Designing a minibinder for Fournierella class III fructose-bisphosphatase

The binder covers a mixed surface on class III fructose-bisphosphatase from Fournierella: strands bearing hydrophobic side chains, a helix with two adjacent arginines, and loops rich in polar and charged residues. It has 65 residues and meets this surface with three strands and a helix. Every structure and binding outcome described here is computed rather than measured.

Target sequence: MTYVLSDIHGNSRRFQSILSQIDLQPEDTLYILGDIIDRFPDGGRLLRQIMKMSNVKVLLGNHELMMLDALRPEKPAEMLSTRNLWLWYDNGGEVTHRYLKHLRKTDRASLLEYVASLPLFFDVEVNGRKYKLSDHSSS

Starting binder: MKIIGKWATIKIDDKGELYLLIFEEDEDGNKTTTSFPARFDNIEVLIAIVKAFNEKSQKLEEKLQ

A model of the two together, with the target as the first chain:
């Protein structure tokens, strides 16, 4: 079976309840359409759990992108914009940032590298049927 | 019965058919899953529906906390 989830937003209770209800097997594949973090407090912990699960595949969501922009700017001058941090916090990112601040530097770096590597889409084929999984409906 | 959680998920079965799954859980821990066949030329419409459903459900749960 193939499953597609969205909008976990740090809600570990709901994520575990869904995994239990679908009874996810090792041969199943779970796609998560990003937006794992922010709002509820467990997003960072869930990311670390999810990145270790071989049958779970993740898209880069808008909230993960806001985190990357706030913490890993491409240029120092663009980092001057405390606006990226403020935008992320305004969208519920403070709780995620608090978790990241308590990680060891190497664990935080590994998590951010994982998130930076996430694709924007997946092409999925099941029994000759082809689907494109994307967070952006215009693509 | 008080529903404390609702969540929408997509299933692609082994024949490649799309289903919308709606999960509900009440305060006593009773869980129900409702399955709806979904026929679309592409999955993007179903994804948009699922995302809208889950965003609303998540925000309602946030307010109840």
């Amino acid at each position: 079976m193939t499953y597609v989830l969205s909008d976990i937003h740090g809600n570990s209770r709901r994520f575990q309840s869904i995994l239990s209800q679908i009874d996810l097997q090792p041969e199943d594949t779970l796609y998560i359409l990003g937006d794992i973090i922010d709002r509820f407090p467990d997003g960072g912990r869930l990311l670390r759990q999810i990145m270790k699960m071989s049958n779970v595949k993740v898209l880069l969501g808008n909230h993960e992108l806001m985190m990357l922009d706030a913490l890993r700017p491409e240029k120092p001058a663009e980092m001057l914009s405390t606006r990226n941090l403020w935008l992320w916090y305004d969208n519920g990112g403070e709780v995620t940032h608090r978790y990241l601040k308590h990680l060891r530097k190497t664990d935080r770096a590994s998590l951010l590298e994982y998130v930076a590597s996430l694709p924007l889409f997946f092409d999925v084929e099941v029994n000759g049927r082809k689907y494109k999984l994307s967070d952006h409906s215009s693509s | 019965m008080k529903i404390i959680g609702k969540w929408a998920t997509i299933k692609i079965d082994d024949k490649g058919e799309l289903y919308l799954l709606i999960f509900e859980e009440d305060e006593d821990g009773n869980k129900t899953t409702t399955s709806f066949p979904a026929r679309f030329d592409n999955i993007e419409v179903l994804i948009a529906i699922v995302k809208a459903f889950n965003e609303k459900s998540q925000k309602l749960e946030e307010k109840l906390q």

Each step mutates the incumbent, the best design so far, and is judged against it. Mutations carry forward only when the variant becomes the new incumbent. Residues belong to the binder unless marked as the target's.

1. Is complex formation favoured or disfavoured by p.Lys6Tyr, p.Thr9Val and p.Lys11Ser? Neither; predicted formation is about the same, and the starting design stays. Along the first strand, Tyr6 keeps a backbone hydrogen bond to target Arg14, and Ser11 still rests against target Tyr3. Val9 trades target Leu5 for target Tyr3 and Ile18, while Asp14 loses its hydrogen bond to target Met1.

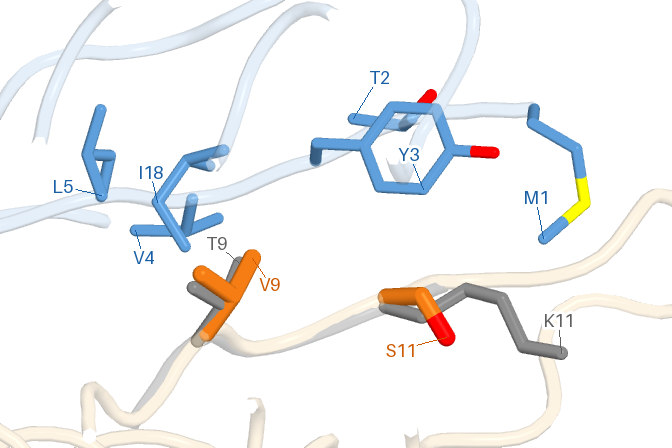
Mutations p.Thr9Val and p.Lys11Ser near target Tyr3, Leu5 and Ile18, with old side chains gray, new ones orange and target residues blue. In every panel, a dashed line is a polar contact in that particular model; only those that persist from model to model count as bonds in the text.

2. What is the verdict on p.Gly5Glu, p.Lys11Tyr and p.Asp14Glu: tighter, looser or the same binding? Looser, by prediction. Glu5 gains salt bridges to target Arg13 and Arg14, and Tyr11 reaches target Met1 as well as Tyr3. In the loop, Glu14 gives up the hydrogen bond to the backbone of target Met1. These mostly attractive changes do not readily explain the decline.

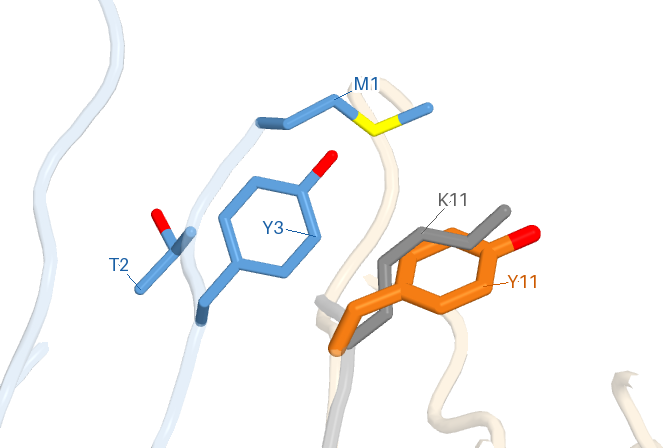
Mutation p.Lys11Tyr beside target Met1, Thr2 and Tyr3.

3. How do p.Lys31His, p.Thr33Leu and p.Asn54Lys affect recognition of the target? Predicted recognition suffers. On the third strand, His31 adds a hydrogen bond to target Ser17, and Leu33 stays peripheral. On the helix, Lys54 loses the hydrogen bonds that asparagine makes to the side chain and backbone of target Ser6. A short amide probably fits there better than a long amine.

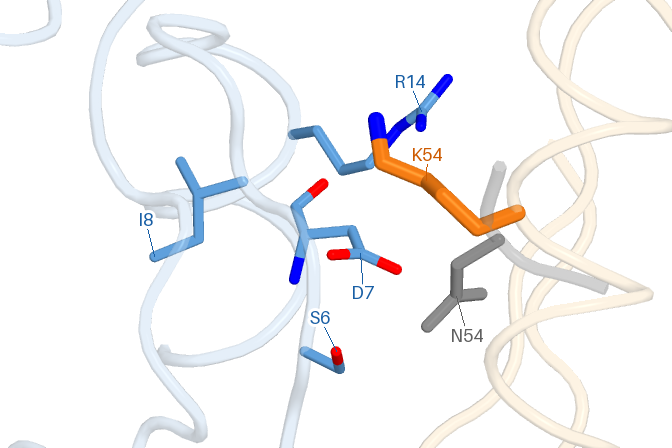
Mutation p.Asn54Lys beside target Ser6 and Asp7.

4. Assume p.Gly5Lys and p.Leu18Val are introduced: is binding predicted to drop? No, it is predicted to stay about level, and the incumbent remains. Val18, on the second strand, preserves leucine's hydrophobic contact with target Tyr131. Lys5 brings positive charge near target Arg13, which loses its salt bridge to binder Glu61, with no evident net cost.

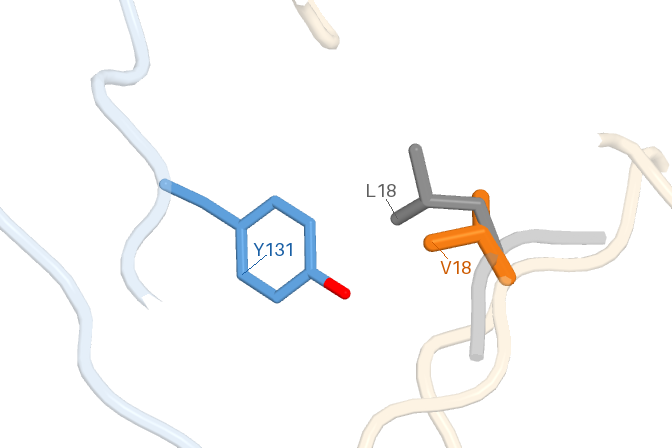
Mutation p.Leu18Val beside target Tyr131.

5. Do p.Ile12Arg and p.Glu17Asp weaken or strengthen binding? They greatly weaken predicted binding. Arg12 retains backbone pairing with target Thr2 but loses isoleucine's packing against target Thr2, Val126 and Tyr131. The shorter Asp17 drops the salt bridge to target Arg129, and binder Lys15, Gly16 and Leu18 lose contacts too. Charge at a hydrophobic site plausibly loosens this whole corner, though either mutation could contribute.

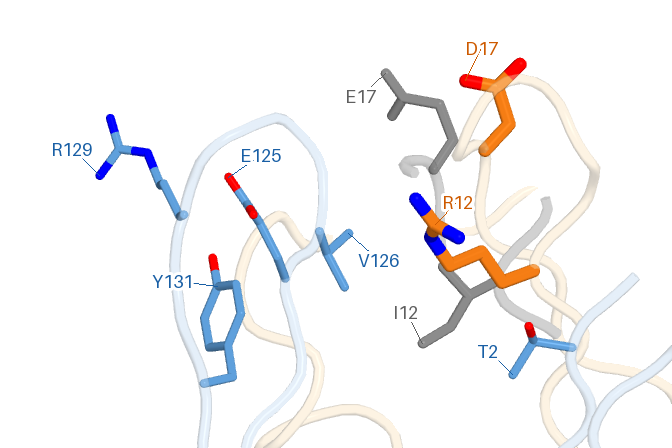
Mutations p.Ile12Arg and p.Glu17Asp near target Val126, Arg129 and Tyr131.

6. Do p.Ile47Leu and p.Glu61Arg favour or disfavour complex formation? They are predicted to disfavour it. On the helix, Glu61 hydrogen-bonds to target Asn11 and pairs with target Arg13 and Arg14; arginine replaces these attractions with likely repulsion. Leu47 keeps contact with target Leu133 but loses target Leu33, so shape may matter alongside charge.

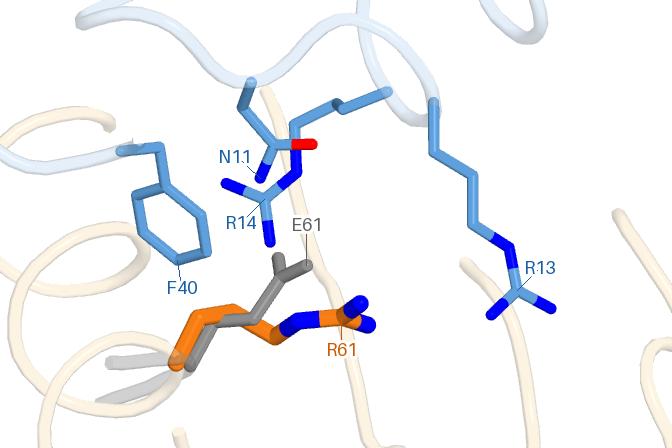
Mutation p.Glu61Arg near target Asn11, Arg13, Arg14 and Phe40.

7. Is binding tighter, looser or the same with p.Lys6Arg, p.Glu44His and p.Glu55Lys? About the same in the model, so none is kept. Arg6 preserves the backbone bond to target Arg14. Lys55 loses a hydrogen bond to target His9 and a salt bridge to target Arg39, but removes a negative charge near target Asp7 and Asp35. That relief, or the new hydrogen bond from His44 to the backbone of target Lys132, may compensate.

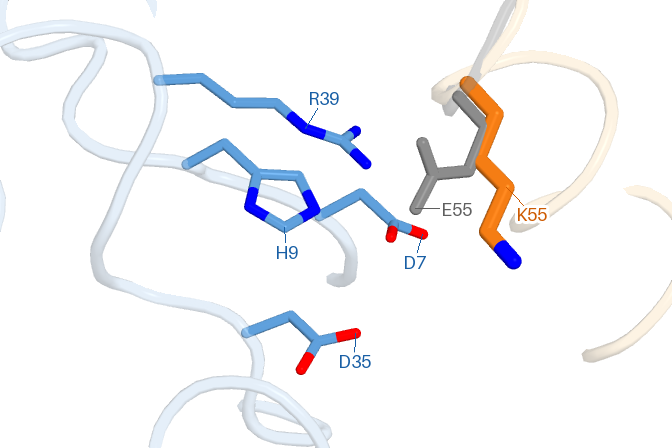
Mutation p.Glu55Lys among target Asp7, His9, Asp35 and Arg39.

8. What happens to recognition with p.Lys11Ser, p.Glu17Val and p.Ile47Ala? It is predicted to suffer. Val17 cannot form a salt bridge with target Arg129, and little Ala47 only grazes target Leu33, where isoleucine nestles against target Leu33 and Leu133. Since Ser11 is tolerated in step 1, the other two mutations are the likelier causes.

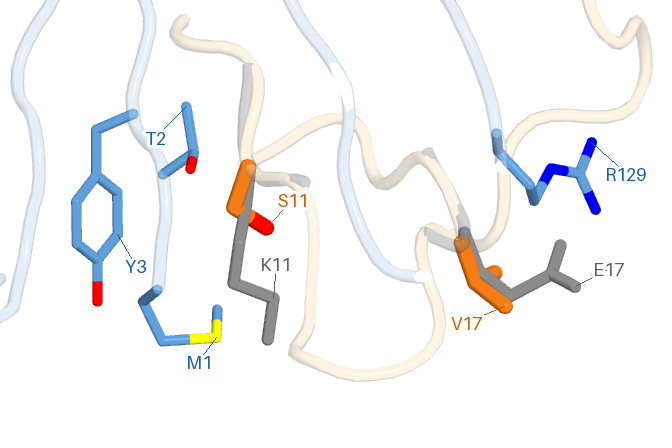
Mutations p.Lys11Ser and p.Glu17Val with target Tyr3 and Arg129.

9. Suppose p.Asp14Glu and p.Leu18Ile are made: is binding expected to fall? No, it is expected to hold roughly steady, leaving the incumbent in place. Ile18 still lies against target Tyr131, as leucine and valine do. Glu14 again loses the bond to target Met1, while Gln58 gains one to target Arg14. The loop's hydrogen bond thus seems dispensable here.

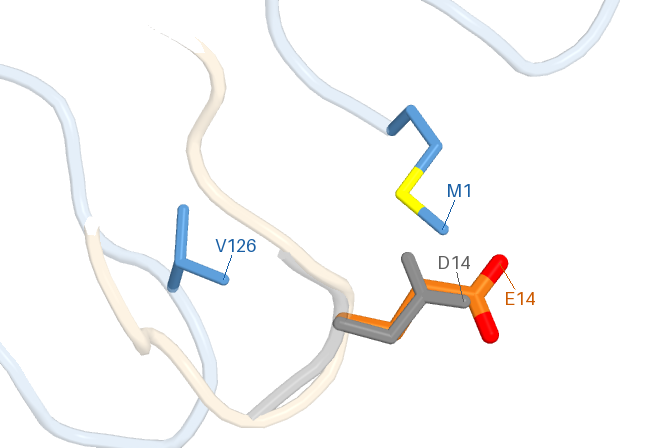
Mutation p.Asp14Glu near target Met1 and Val126.

10. Do p.Trp7Ser and p.Phe23Ile weaken or strengthen binding? They strengthen predicted binding, and both enter the new incumbent. These strand positions keep touching target Ile18, although Ser7 loses target Ile8 and Ile23 loses target Ile22. Meanwhile Glu25, Lys31 and Thr33 gain contacts with target Arg13, Ser17 and Gln21, respectively. Smaller side chains may let the sheet settle better against the target helix, but neither mutation is tested alone.

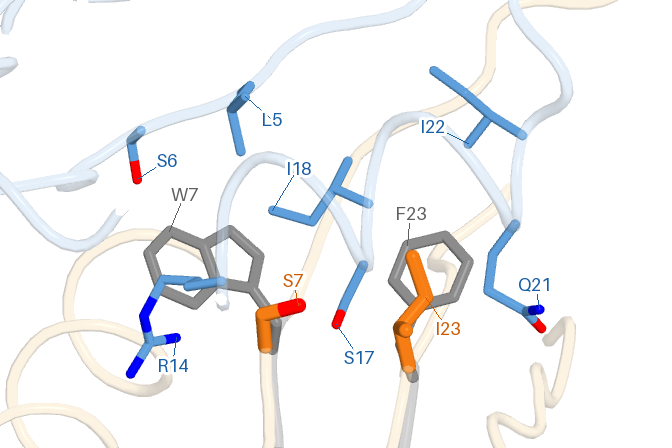
Mutations p.Trp7Ser and p.Phe23Ile facing target Arg14, Ile18, Gln21 and Ile22.

11. Is the complex favoured or disfavoured by p.Lys11Leu, p.Glu25Ser and p.Glu55Asp? Disfavoured, according to the prediction. Leu11 adds contact with target Met1, and Asp55 keeps the salt bridge to target Arg39. Ser25, however, loses glutamate's packing against target Arg13 and its hydrogen bond to target Ser17. Serine may be too short to tie the second strand to that helix.

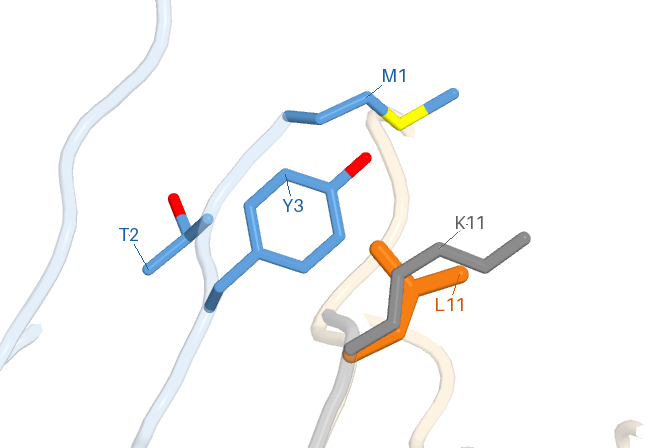
Mutation p.Lys11Leu beside target Met1, Thr2 and Tyr3.

12. Tighter, looser or the same: where do p.Lys31Gln, p.Ile47Leu and p.Val50Asn leave binding? Looser, as computed. Gln31 gains hydrogen bonds to target Ser17 and Gln21. Asn50 gains one to target Ser6, but Asn54 loses its own to that side chain. Leu47 again misses target Leu33, and Ile43 slips off target Leu133. The new polar contacts apparently fail to repay these losses.

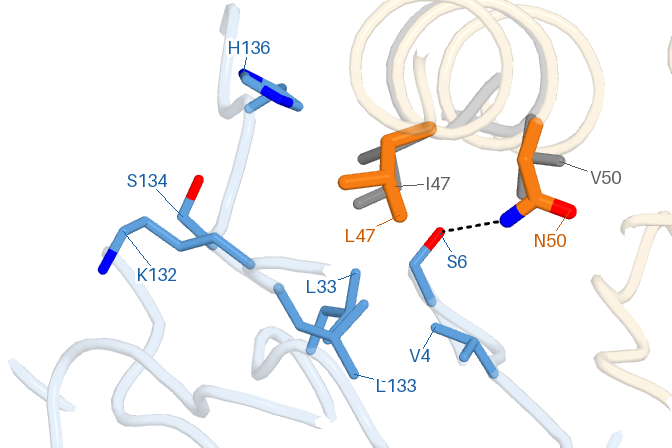
Mutations p.Ile47Leu and p.Val50Asn near target Ser6, Leu33 and Leu133.

13. How well is the target recognised after p.Ser7Phe, p.Lys51Tyr and p.Glu55Ser? Predicted recognition suffers greatly. Tyr51 leans on target Asp7 and His136 but forfeits lysine's salt bridges to target Asp7 and Asp135. Ser55 loses the bridge to target Arg39, and Phe7 restores bulk without new partners. Because step 7 tolerates losing the bridge at position 55, removing Lys51 from its acidic surroundings is a stronger suspect.

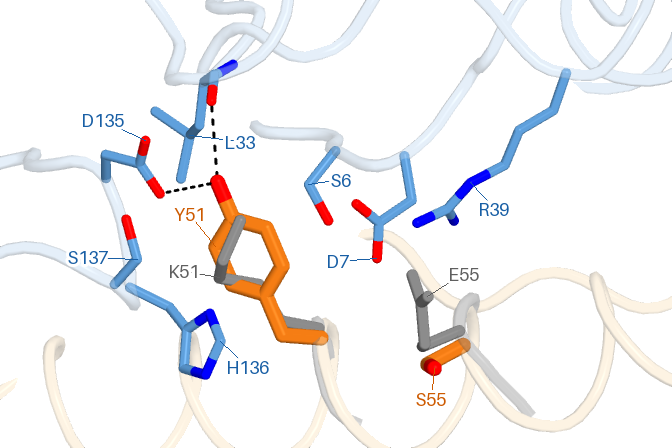
Mutations p.Lys51Tyr and p.Glu55Ser near target Asp7, Arg39 and Asp135.

14. If p.Asp14Ser and p.Ile47Tyr are introduced, is binding predicted to drop? Yes, it is predicted to drop sharply. Ser14 loses the bond to target Met1, a loss tolerated earlier. Tyr47 keeps both target leucines and hydrogen-bonds to the backbone of target Lys132, yet Ile43 loses target Leu133. The ring may crowd the helix, although the contacts hardly explain so large a drop.

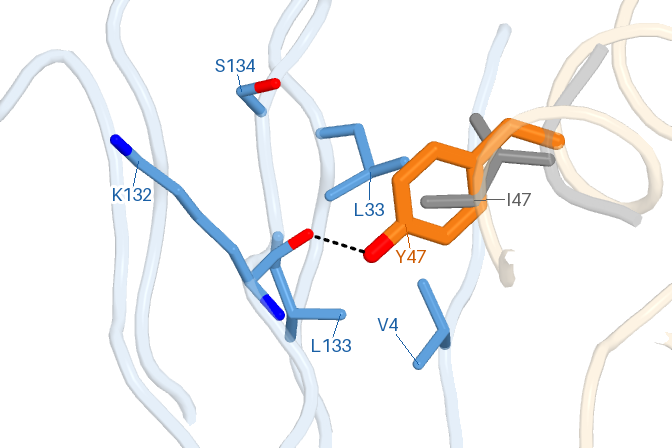
Mutation p.Ile47Tyr among target Leu33, Lys132 and Leu133.

15. Is binding weakened or strengthened by p.Ile12Lys and p.Val50Glu? Modelled binding is greatly weakened. The variant cannot be placed reliably on the target, so its contacts are unknown. In the incumbent, Ile12 sits against target Val126 and Tyr131, while Val50 only brushes target Ser6. Charge at position 12 is again suspect, as in step 5, but Glu50 may share the blame.

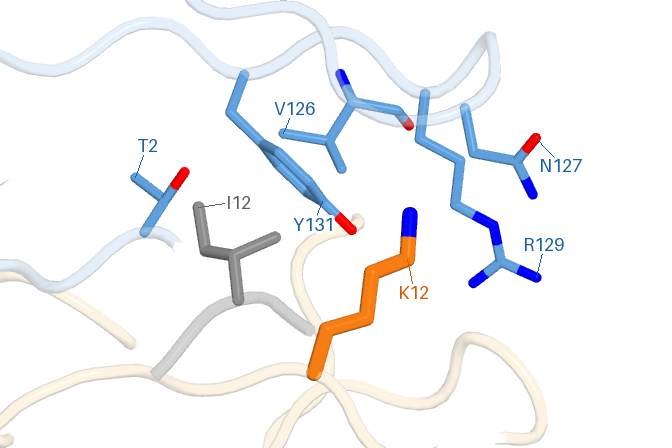
Mutation p.Ile12Lys, laid onto the incumbent's pose, near target Thr2, Val126 and Tyr131.

16. Do p.Thr9Val, p.Lys15Asp and p.Glu62Leu favour or disfavour complex formation? They are predicted to favour it, and all three are kept. Val9 packs against target Tyr3 and Ile18, which threonine only skims. Leu62 contacts target Arg39 as well as Phe40, and Asp15 preserves the backbone bond to target Asn127. Added nonpolar packing plausibly helps, but Val9 also appears in the neutral step 1, so it cannot take sole credit.

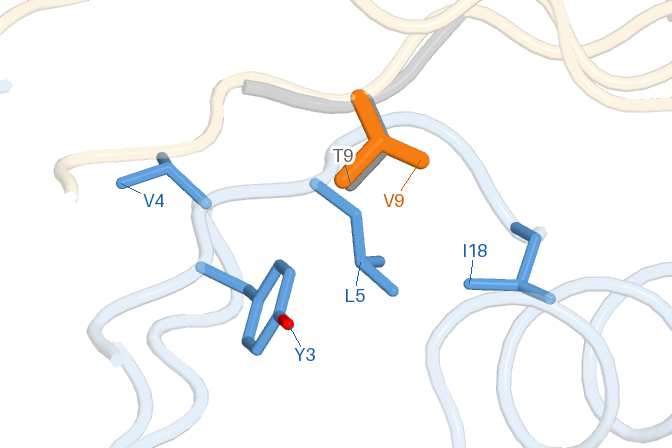
Mutation p.Thr9Val near target Tyr3, Val4, Leu5 and Ile18.

The best design overall carries p.Trp7Ser, p.Thr9Val, p.Lys15Asp, p.Phe23Ile and p.Glu62Leu. It is predicted to bind far better than the start, with a confidently modelled interface.

Final binder: MKIIGKSAVIKIDDDGELYLLIIEEDEDGNKTTTSFPARFDNIEVLIAIVKAFNEKSQKLELKLQ

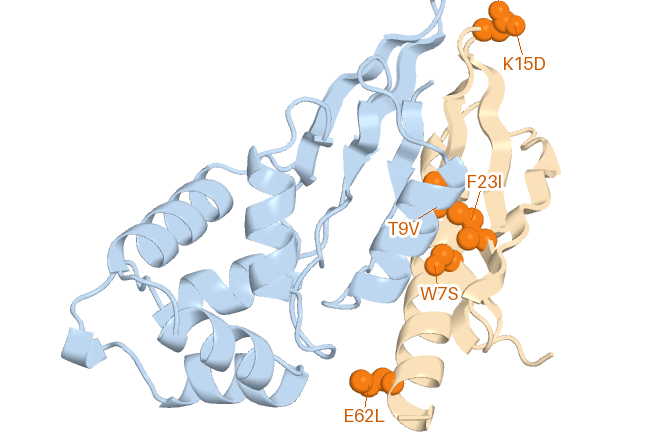
The whole final complex, with the target pale blue, the binder pale orange and side chains that differ from the start as orange spheres.

The predictions favour a first strand whose backbone pairs with target Val4 and Thr2 through Ile10 and Ile12. They also favour branched hydrophobic anchors: Ile12 against target Val126 and Tyr131, and Ile47 against target Leu33 and Leu133. Modest side chains at positions 7 and 23 suit the target helix, and nonpolar ones fit at 9, 18 and 62.

Around this core, the favoured designs match charges, pairing Glu17 with target Arg129, Lys51 with target Asp135, Glu25 with target Arg13, and Glu61 with target Arg13 and Arg14. Asn54 supplies hydrogen bonds to target Ser6. Because the mutations come in groups, each preference is an inference. On that evidence, the predictions argue against charging position 12, reshaping Ile47, or giving up these polar partners, even when new contacts appear elsewhere.